Researcher: The target is Activator of HSP90 ATPase from Alphaproteobacteria, possibly a single domain of it: MTARSVQHGTIRLERRYKAAPARVFAAWAEPKARAQWDVPGRWVIAEQSFDFREGGRELKRFGPSDDPRFVADTLYLDIVPDRRIVFSYSMTSRGEPVSVSLTTVALSADGKGTRLLLVEQVAFLDGKDNAASREEGLTSMLDKIGESVTA

The starting binder is a nanobody: QVQLVESGGGLVQPGGSLRLSCAASGFTLSSYSMTWVRQAPGKGPEWIAVIFKSGRTYRTDSTKGRFTISRDNAKNTLYLQMTSLKPEDTALYYCAKHDADFFPFEVDYRGPGTQVTVSS

Modelled complex:
Amino acid sequence: MTARSVQHGTIRLERRYKAAPARVFAAWAEPKARAQWDVPGRWVIAEQSFDFREGGRELKRFGPSDDPRFVADTLYLDIVPDRRIVFSYSMTSRGEPVSVSLTTVALSADGKGTRLLLVEQVAFLDGKDNAASREEGLTSMLDKIGESVTA
Amino acid sequence: QVQLVESGGGLVQPGGSLRLSCAASGFTLSSYSMTWVRQAPGKGPEWIAVIFKSGRTYRTDSTKGRFTISRDNAKNTLYLQMTSLKPEDTALYYCAKHDADFFPFEVDYRGPGTQVTVSS
């Protein structure tokens, strides 16, 4: 009999971008912009539906190019243009549950640029992932946002 | 063949210390992210610590900083240094090799584990 477990974590990441808040916000809001950053490293998005609005849903299948086995199922809960995005999402691997998260992204002016604060509160299920590995993936994506908004 | 063999467990008094070892063969340990995971009787698996390819480490808050992951690349061996052991730390401890650094973080291979029992 396989025992089940839950471990909770909180990830806090800060970035400072040279682009203005509206431009950083557009990284989430615009489909073409999203494609530039929305997987860590050299992973690929195999399939994505996109509905960026309060109450909107997003389904993203992604992973290594030869095995895009992960699915993120996202619900957008609160969107304040140029300032705040709040969403929840579940993650599966080959259909098996991995985690459930609540994520906030806050943007504020930093001179002519932007200070971004990301906070993710997550329940990791059955030891399949952990906060450190999630932080590495989120860090990779936030750095890609920086590259995409300053190119 | 990929192998992971843990050792260093045993019976220890509360407040004691142990160093667990995980000897790796069939791959270069420093080329992969490696974790320690424990499973106590009647509980599901709980990750304890990770060391990434870069050498950066992270540990679970639940052990309150008492456990430290490290590796010796020359010996191809992963370690878990445990201090101030408590009865709640009683569990099977195993190491795991991962095929990716990023979330989601699936185990590629795990060892059979070494038992740690903390009691008076």
């Amino acid at each position: 009999m396989t025992a089940r477990s839950v471990q909770h974590g909180t990830i806090r990441l800060e970035r400072r971008y040279k682009a203005a808040p509206a431009r950083v916000f557009a990284a989430w809001a615009e489909p073409k912009a999203r494609a530039q950053w929305d997987v860590p490293g050299r992973w690929v998005i195999a399939e994505q539906s996109f509905d960026f609005r309060e109450g909107g849903r997003e389904l993203k299948r992604f992973g290594p190019s030869d095995d895009p086995r992960f699915v993120a199922d996202t619900l957008y809960l609160d969107i304040v243009p140029d300032r705040r995005i709040v969403f929840s999402y579940s993650m599966t691997s080959r259909g098996e549950p991995v985690s459930v998260s609540l994520t906030t992204v806050a943007l504020s002016a930093d001179g002519k640029g932007t200070r971004l604060l990301l906070v993710e509160q997550v329940a990791f299920l059955d030891g399949k992932d952990n906060a450190a590995s999630r932080e590495e993936g989120l860090t990779s994506m936030l750095d890609k946002i920086g590259e995409s908004v300053t190119a | 063949q990929v192998q992971l063999v843990e050792s260093g467990g045993g019976l220890v008094q509360p407040g004691g210390s142990l160093r667990l070892s995980c000897a790796a063969s069939g791959f270069t340990l420093s080329s992969y992210s490696m974790t320690w995971v424990r499973q106590a009787p009647g509980k599901g698996p709980e990750w304890i610590a990770v060391i990434f390819k870069s050498g950066r480490t992270y540990r679970t808050d639940s052990t309150k900083g008492r456990f430290t992951i490290s590796r010796d690349n020359a010996k191809n061996t992963l370690y878990l240094q445990m201090t101030s052991l408590k009865p709640e730390d009683t569990a099977l401890y195993y190491c795991a090799k991962h095929d990716a650094d990023f979330f989601p973080f699936e185990v590629d291979y795990r060892g059979p584990g070494t038992q740690v029992t903390v009691s008076s």

Where does it sit?

Modeller: The structures and all effects on binding come from a model's predictions, not from measurement. Numbering is sequential along each chain, with no antibody scheme.

The binder's CDR3 loop lays Phe102, Phe103, Pro104 and Phe105 across target Trp43, Phe70, Met91, Asp129 and the helix around Ser133, while binder Glu106 pairs with target Arg69. From CDR2, Phe52, Arg56 and Tyr58 meet the same helix, which carries the acidic Glu135 and Glu136. Framework residues Pro45 and Trp47 form backbone hydrogen bonds with target Ser5 and Gln7.

Researcher: What does F105E do in CDR3?

Modeller: Predicted affinity is lower. Binder Phe105 rests against target Asp129 and Ser133, whereas the mutant cannot be placed reliably. A carboxylate beside Asp129 may be repelled.

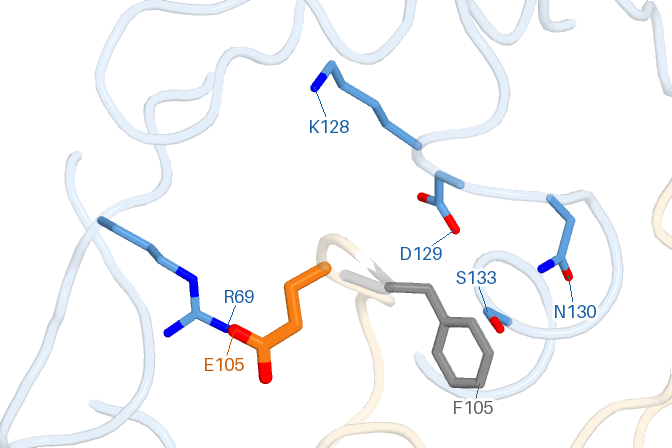
F105E near target Asp129 and Ser133, with the old side chain gray, the new one orange and target residues blue. Here and below, any dashes link polar atoms that lie close in one sampled model; only those that persist from model to model count as bonds in the text.

Researcher: And D101V together with F105E?

Modeller: The pair is expected to hurt. Binder Asp101, also in CDR3, only grazes target Ser133 and Glu136, and the mutant has no dependable pose. F105E is already unfavorable alone, so the valine's share is unclear.

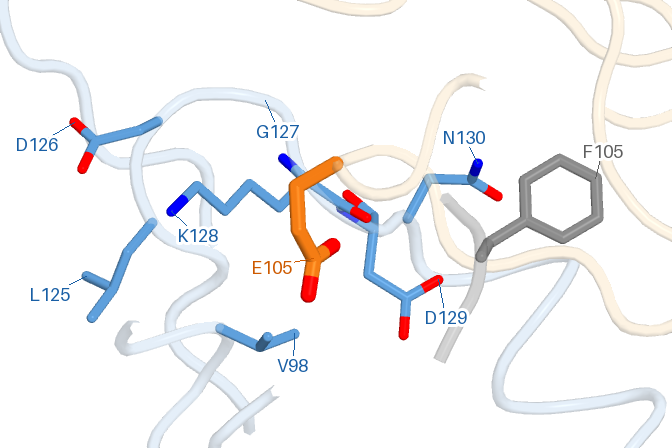
F105E in the double mutant, laid onto the parent's pose near target Lys128, Asp129 and Asn130.

Researcher: What about F105N?

Modeller: It is predicted to be neutral, so the parent sequence stays. The asparagine still touches target Ser133, hydrogen bonds to it and adds a backbone hydrogen bond to target Asp129. Binder Ala100 also reaches target Trp43. Polar contacts may make up for the lost ring.

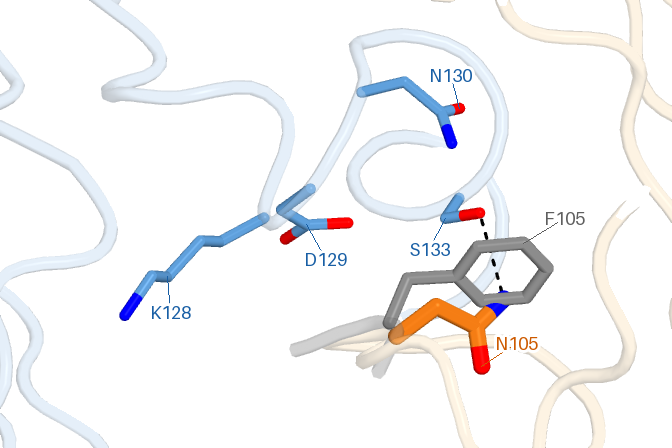
F105N beside target Lys128, Asp129 and Ser133.

Researcher: Suppose F103Y accompanies F105N.

Modeller: Predicted affinity is higher, and this mutant becomes the parent sequence. Binder Phe103 touches target Met91, Asp129 and Arg134, with a backbone hydrogen bond to Ser133. Tyr103 gives up Asp129 and that bond but adds target Phe62, Gly137, Leu138 and Met141. Binder Asn105 behaves as it does alone. Since F105N by itself is neutral, the tyrosine appears to make the difference here, perhaps by settling the ring among more hydrophobic neighbors.

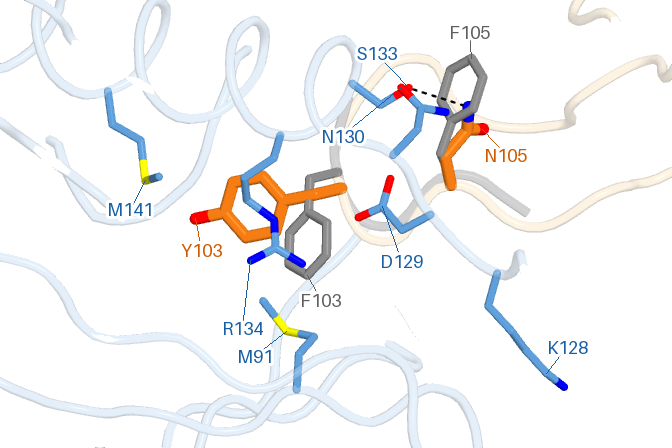
F103Y and F105N among target Met91, Asp129, Ser133, Arg134 and Met141.

Researcher: How do D101K and N105K fare?

Modeller: The predicted effect is strongly negative. Binder Asn105 supplies hydrogen bonds to target Asp129 and Ser133, Asp101 lies at the edge of contact, and with lysines at both no trustworthy complex emerges. Nearby target acids evidently do not guarantee a place for long, positive side chains, though neither mutation can be blamed individually.

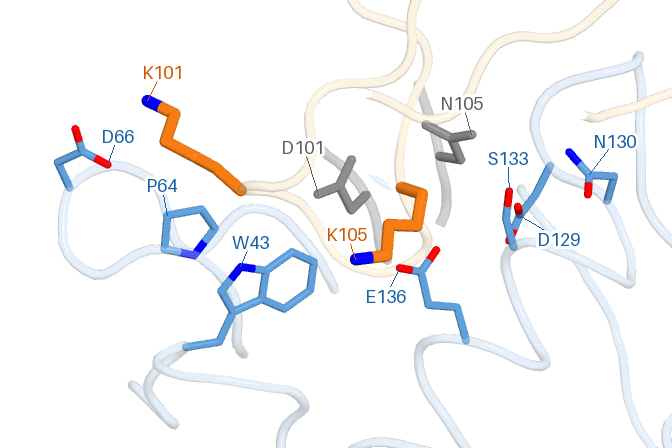
D101K and N105K with target Trp43, Asp129, Ser133 and Glu136.

Researcher: What happens with F102W?

Modeller: It is predicted to be deleterious. Binder Phe102 fits between target Pro40, Gly41 and Trp43 in a loop and Glu136 and Gly137 in the helix. The mutant's placement is uncertain, possibly because the larger indole is too bulky for that space.

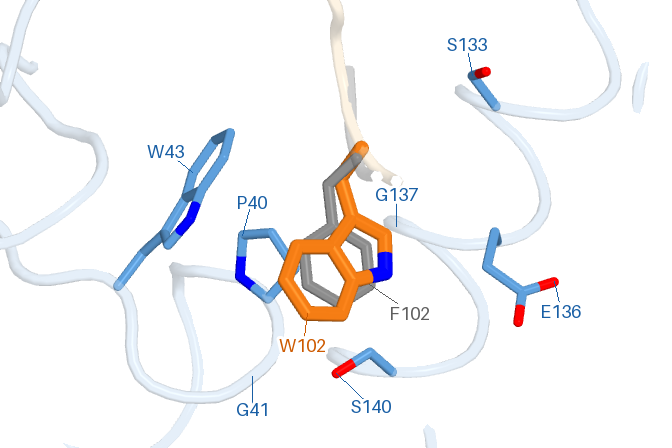
F102W near target Pro40, Gly41, Trp43, Glu136 and Gly137.

Researcher: And P104H, further along the loop?

Modeller: Predicted affinity is about the same, and the mutation is not kept. Binder Pro104 lies against target Phe70 and Met91. Histidine retains both, adds target Trp43 and hydrogen bonds to Asp129. Other contacts shift both ways, with binder Ala100 leaving target Trp43 and binder Phe102 leaving target Pro40, so gains and losses may cancel.

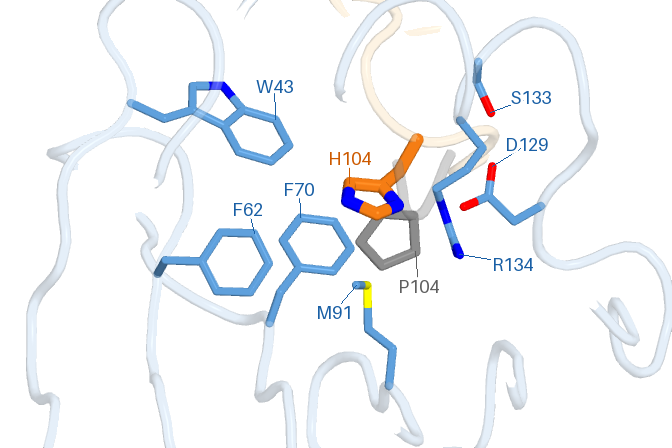
P104H among target Trp43, Phe70, Met91 and Asp129.

Researcher: In CDR2, what does Y58D do?

Modeller: Predicted affinity is much higher, making this the new parent sequence. Binder Tyr58 touches target Ala132 and Glu135 and hydrogen bonds to the latter. Aspartate keeps the Ala132 contact, loses the bond and puts a like charge near Glu135, while binder Trp47 gains contact with Ala132. A smaller residue might let the helix sit more comfortably, but the contacts do not really explain so large a gain.

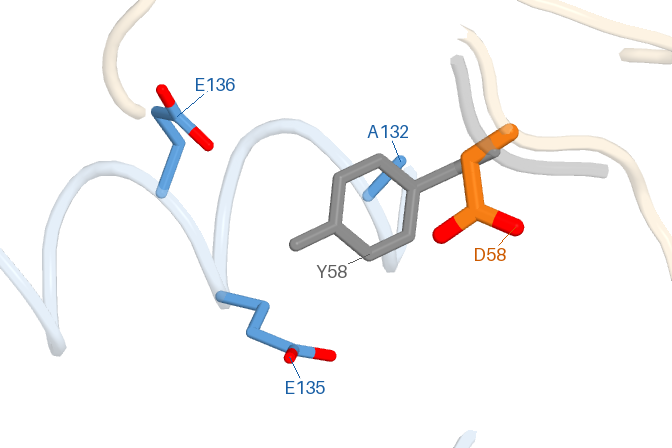
Y58D facing target Ala132, Glu135 and Glu136.

Researcher: What about D101V with Y103F?

Modeller: Together they are expected to hurt badly. In the parent sequence, Tyr103 nestles against target Met91, Arg134, Gly137, Leu138 and Met141, and its backbone bonds to that of Ser133. Binder Asp101 skims the helix. The mutant yields no credible arrangement, and this pair alone cannot show which mutation matters.

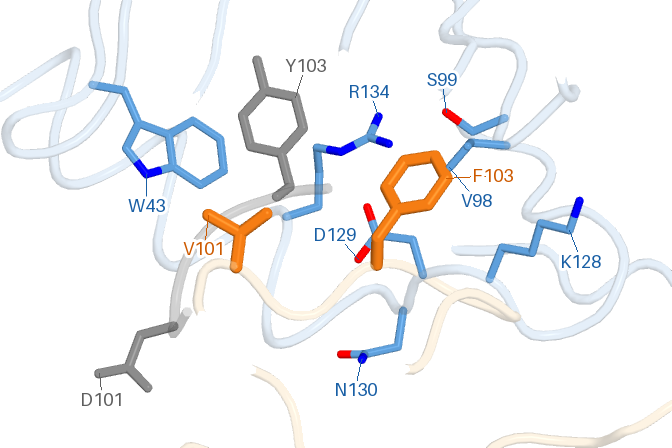
D101V and Y103F laid onto the parent's pose, with target Trp43, Asp129 and Arg134.

Researcher: How does A100Y compare?

Modeller: The predicted effect is neutral, so alanine stays. Binder Ala100 only brushes target Trp43, whereas tyrosine leans on both Trp43 and Pro64. However, the salt bridge from binder Asp99 to target Arg69 disappears, which may offset the added packing.

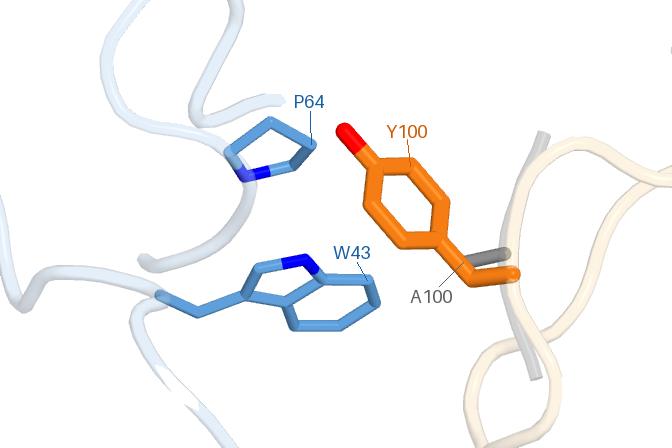
A100Y beside target Trp43 and Pro64.

Researcher: And R56I combined with Y103N?

Modeller: Predicted affinity is far lower, with no reliable docking. Isoleucine cannot replace the salt bridge from binder Arg56 to target Glu136, and asparagine lacks the ring that lies against target Met91 and Met141. Either loss, or both, could be responsible.

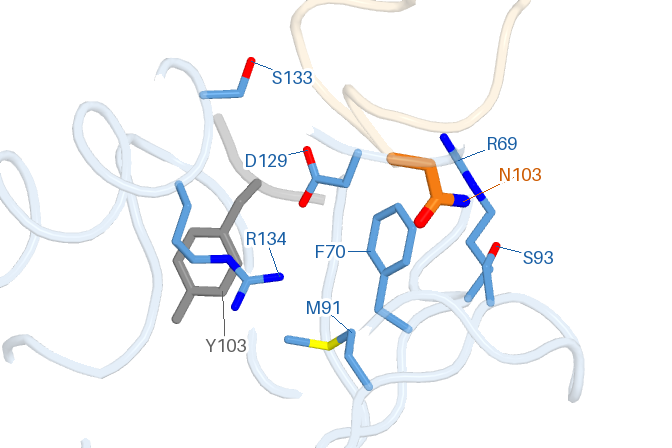
Y103N in the double mutant, laid onto the parent's pose near target Met91, Ser133 and Arg134.

Researcher: What does D101Q do alone?

Modeller: Its predicted effect is negative. The light contact moves from target Ser133 and Glu136 to Trp43. Meanwhile binder Asp99 loses its salt bridge to target Arg69, and binder Tyr103 loses target Leu138 and Met141. This suggests that Asp101 helps shape CDR3 despite hardly touching the target.

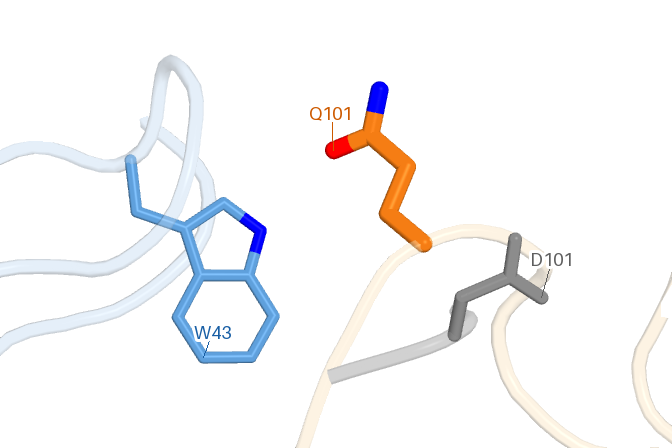
D101Q next to target Trp43.

Researcher: What about F52Y and D58R in CDR2?

Modeller: They are predicted to be strongly deleterious. Binder residue 52 trades target Ala132 and Ser133 for Glu136, while Arg58 keeps Ala132 and forms a salt bridge with target Glu135. Yet binder Tyr103 loses target Leu138 and Met141, and binder Asn105 loses its bond to Ser133. The pair may shift the nanobody at CDR3's expense, which an attractive charge pairing does not repay.

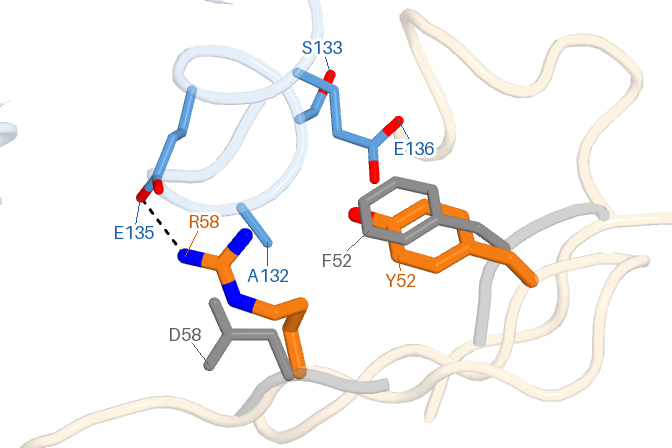
F52Y and D58R along target Ala132, Ser133, Glu135 and Glu136.

Researcher: And D101Y?

Modeller: It is expected to hurt greatly. Aspartate's glancing contact with target Ser133 and Glu136 gives way to a complex too uncertain to interpret. As with glutamine, the loop may miss its short acidic residue.

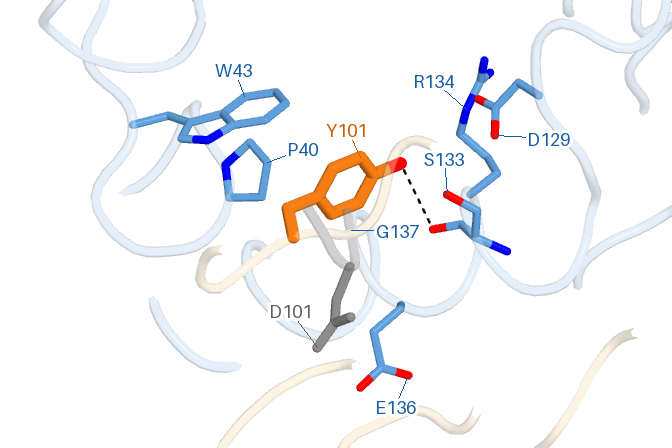
D101Y with target Pro40, Trp43, Ser133 and Glu136.

Researcher: What does Y103F do by itself?

Modeller: Predicted affinity is essentially unchanged, and tyrosine stays. Phenylalanine makes the same contacts, including target Met91, Leu138 and Met141 and the backbone bond with Ser133. The hydroxyl therefore seems dispensable in this parent sequence, despite tyrosine's earlier advantage. That also points to D101V as the damaging partner when paired with Y103F.

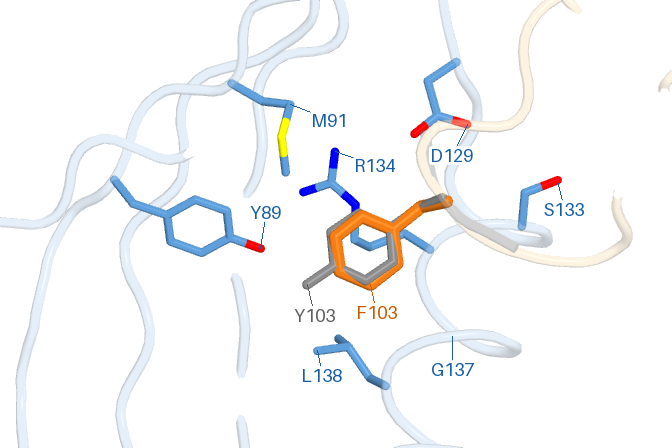
Y103F among target Met91, Ser133, Arg134 and Leu138.

Researcher: What happens with N105G?

Modeller: The predicted effect is strongly positive, and the mutation is kept. Binder Asn105's bonds to target Asp129 and Ser133 give way to a main-chain hydrogen bond between Gly105 and target Lys128. Binder Pro45 gains another with target Gly127, and binder Tyr103 gains target Pro40 while losing Leu138. Binder Asp58 is no longer close to target Glu135, though binder Asp101 now approaches Glu136. Glycine's small size and flexibility may let the two backbones meet.

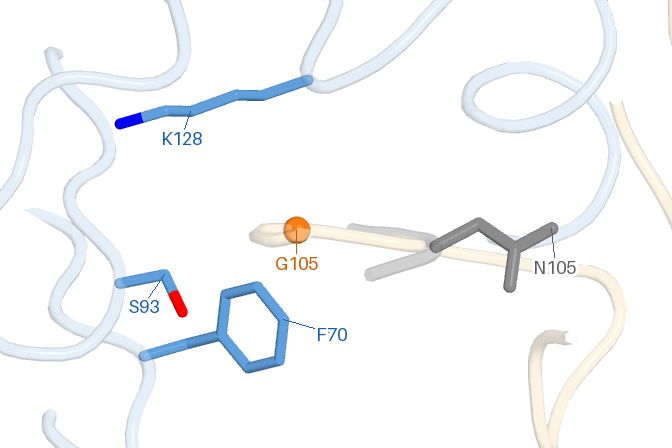
N105G, with the earlier binder laid onto the mutant's pose, near target Phe70, Ser93 and Lys128.

Researcher: Which design comes out best overall?

Modeller: The one carrying Y58D, F103Y and F105G relative to the start, with much higher predicted affinity and a confidently modelled interface: QVQLVESGGGLVQPGGSLRLSCAASGFTLSSYSMTWVRQAPGKGPEWIAVIFKSGRTDRTDSTKGRFTISRDNAKNTLYLQMTSLKPEDTALYYCAKHDADFYPGEVDYRGPGTQVTVSS

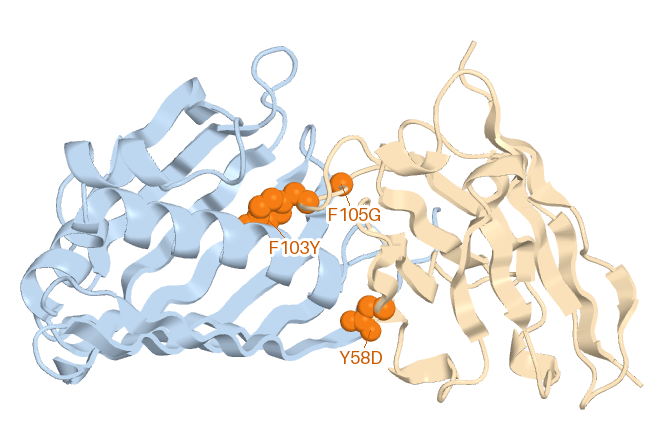
The whole complex, with the target pale blue, the binder pale orange and the side chains that differ from the start as orange spheres.

Researcher: So what does this target want from a binder?

Modeller: The predictions favor an aromatic core in CDR3: phenylalanine at 102 between target Trp43 and the helix, and tyrosine or phenylalanine at 103 against target Met91 and Met141. Around it they prefer aspartate at binder positions 58 and 101, and glycine at 105.

The modelled interface also rests on backbone bonds from framework Pro45 and Trp47, binder Phe52 against the helix, and salt bridges from binder Arg56 to target Glu136, binder Glu106 to target Arg69 and Arg94, and binder Asp108 to Arg94. No single mutation tests those contributions.

In the binder, the predictions argue against replacing Asp101, enlarging 102 to tryptophan or putting glutamate at 105, and against the pairs D101K with N105K, R56I with Y103N, and F52Y with D58R. Larger side chains at 100 and 104 add contacts without predicted benefit, so the fit of the whole loop appears to matter more than any one extra contact.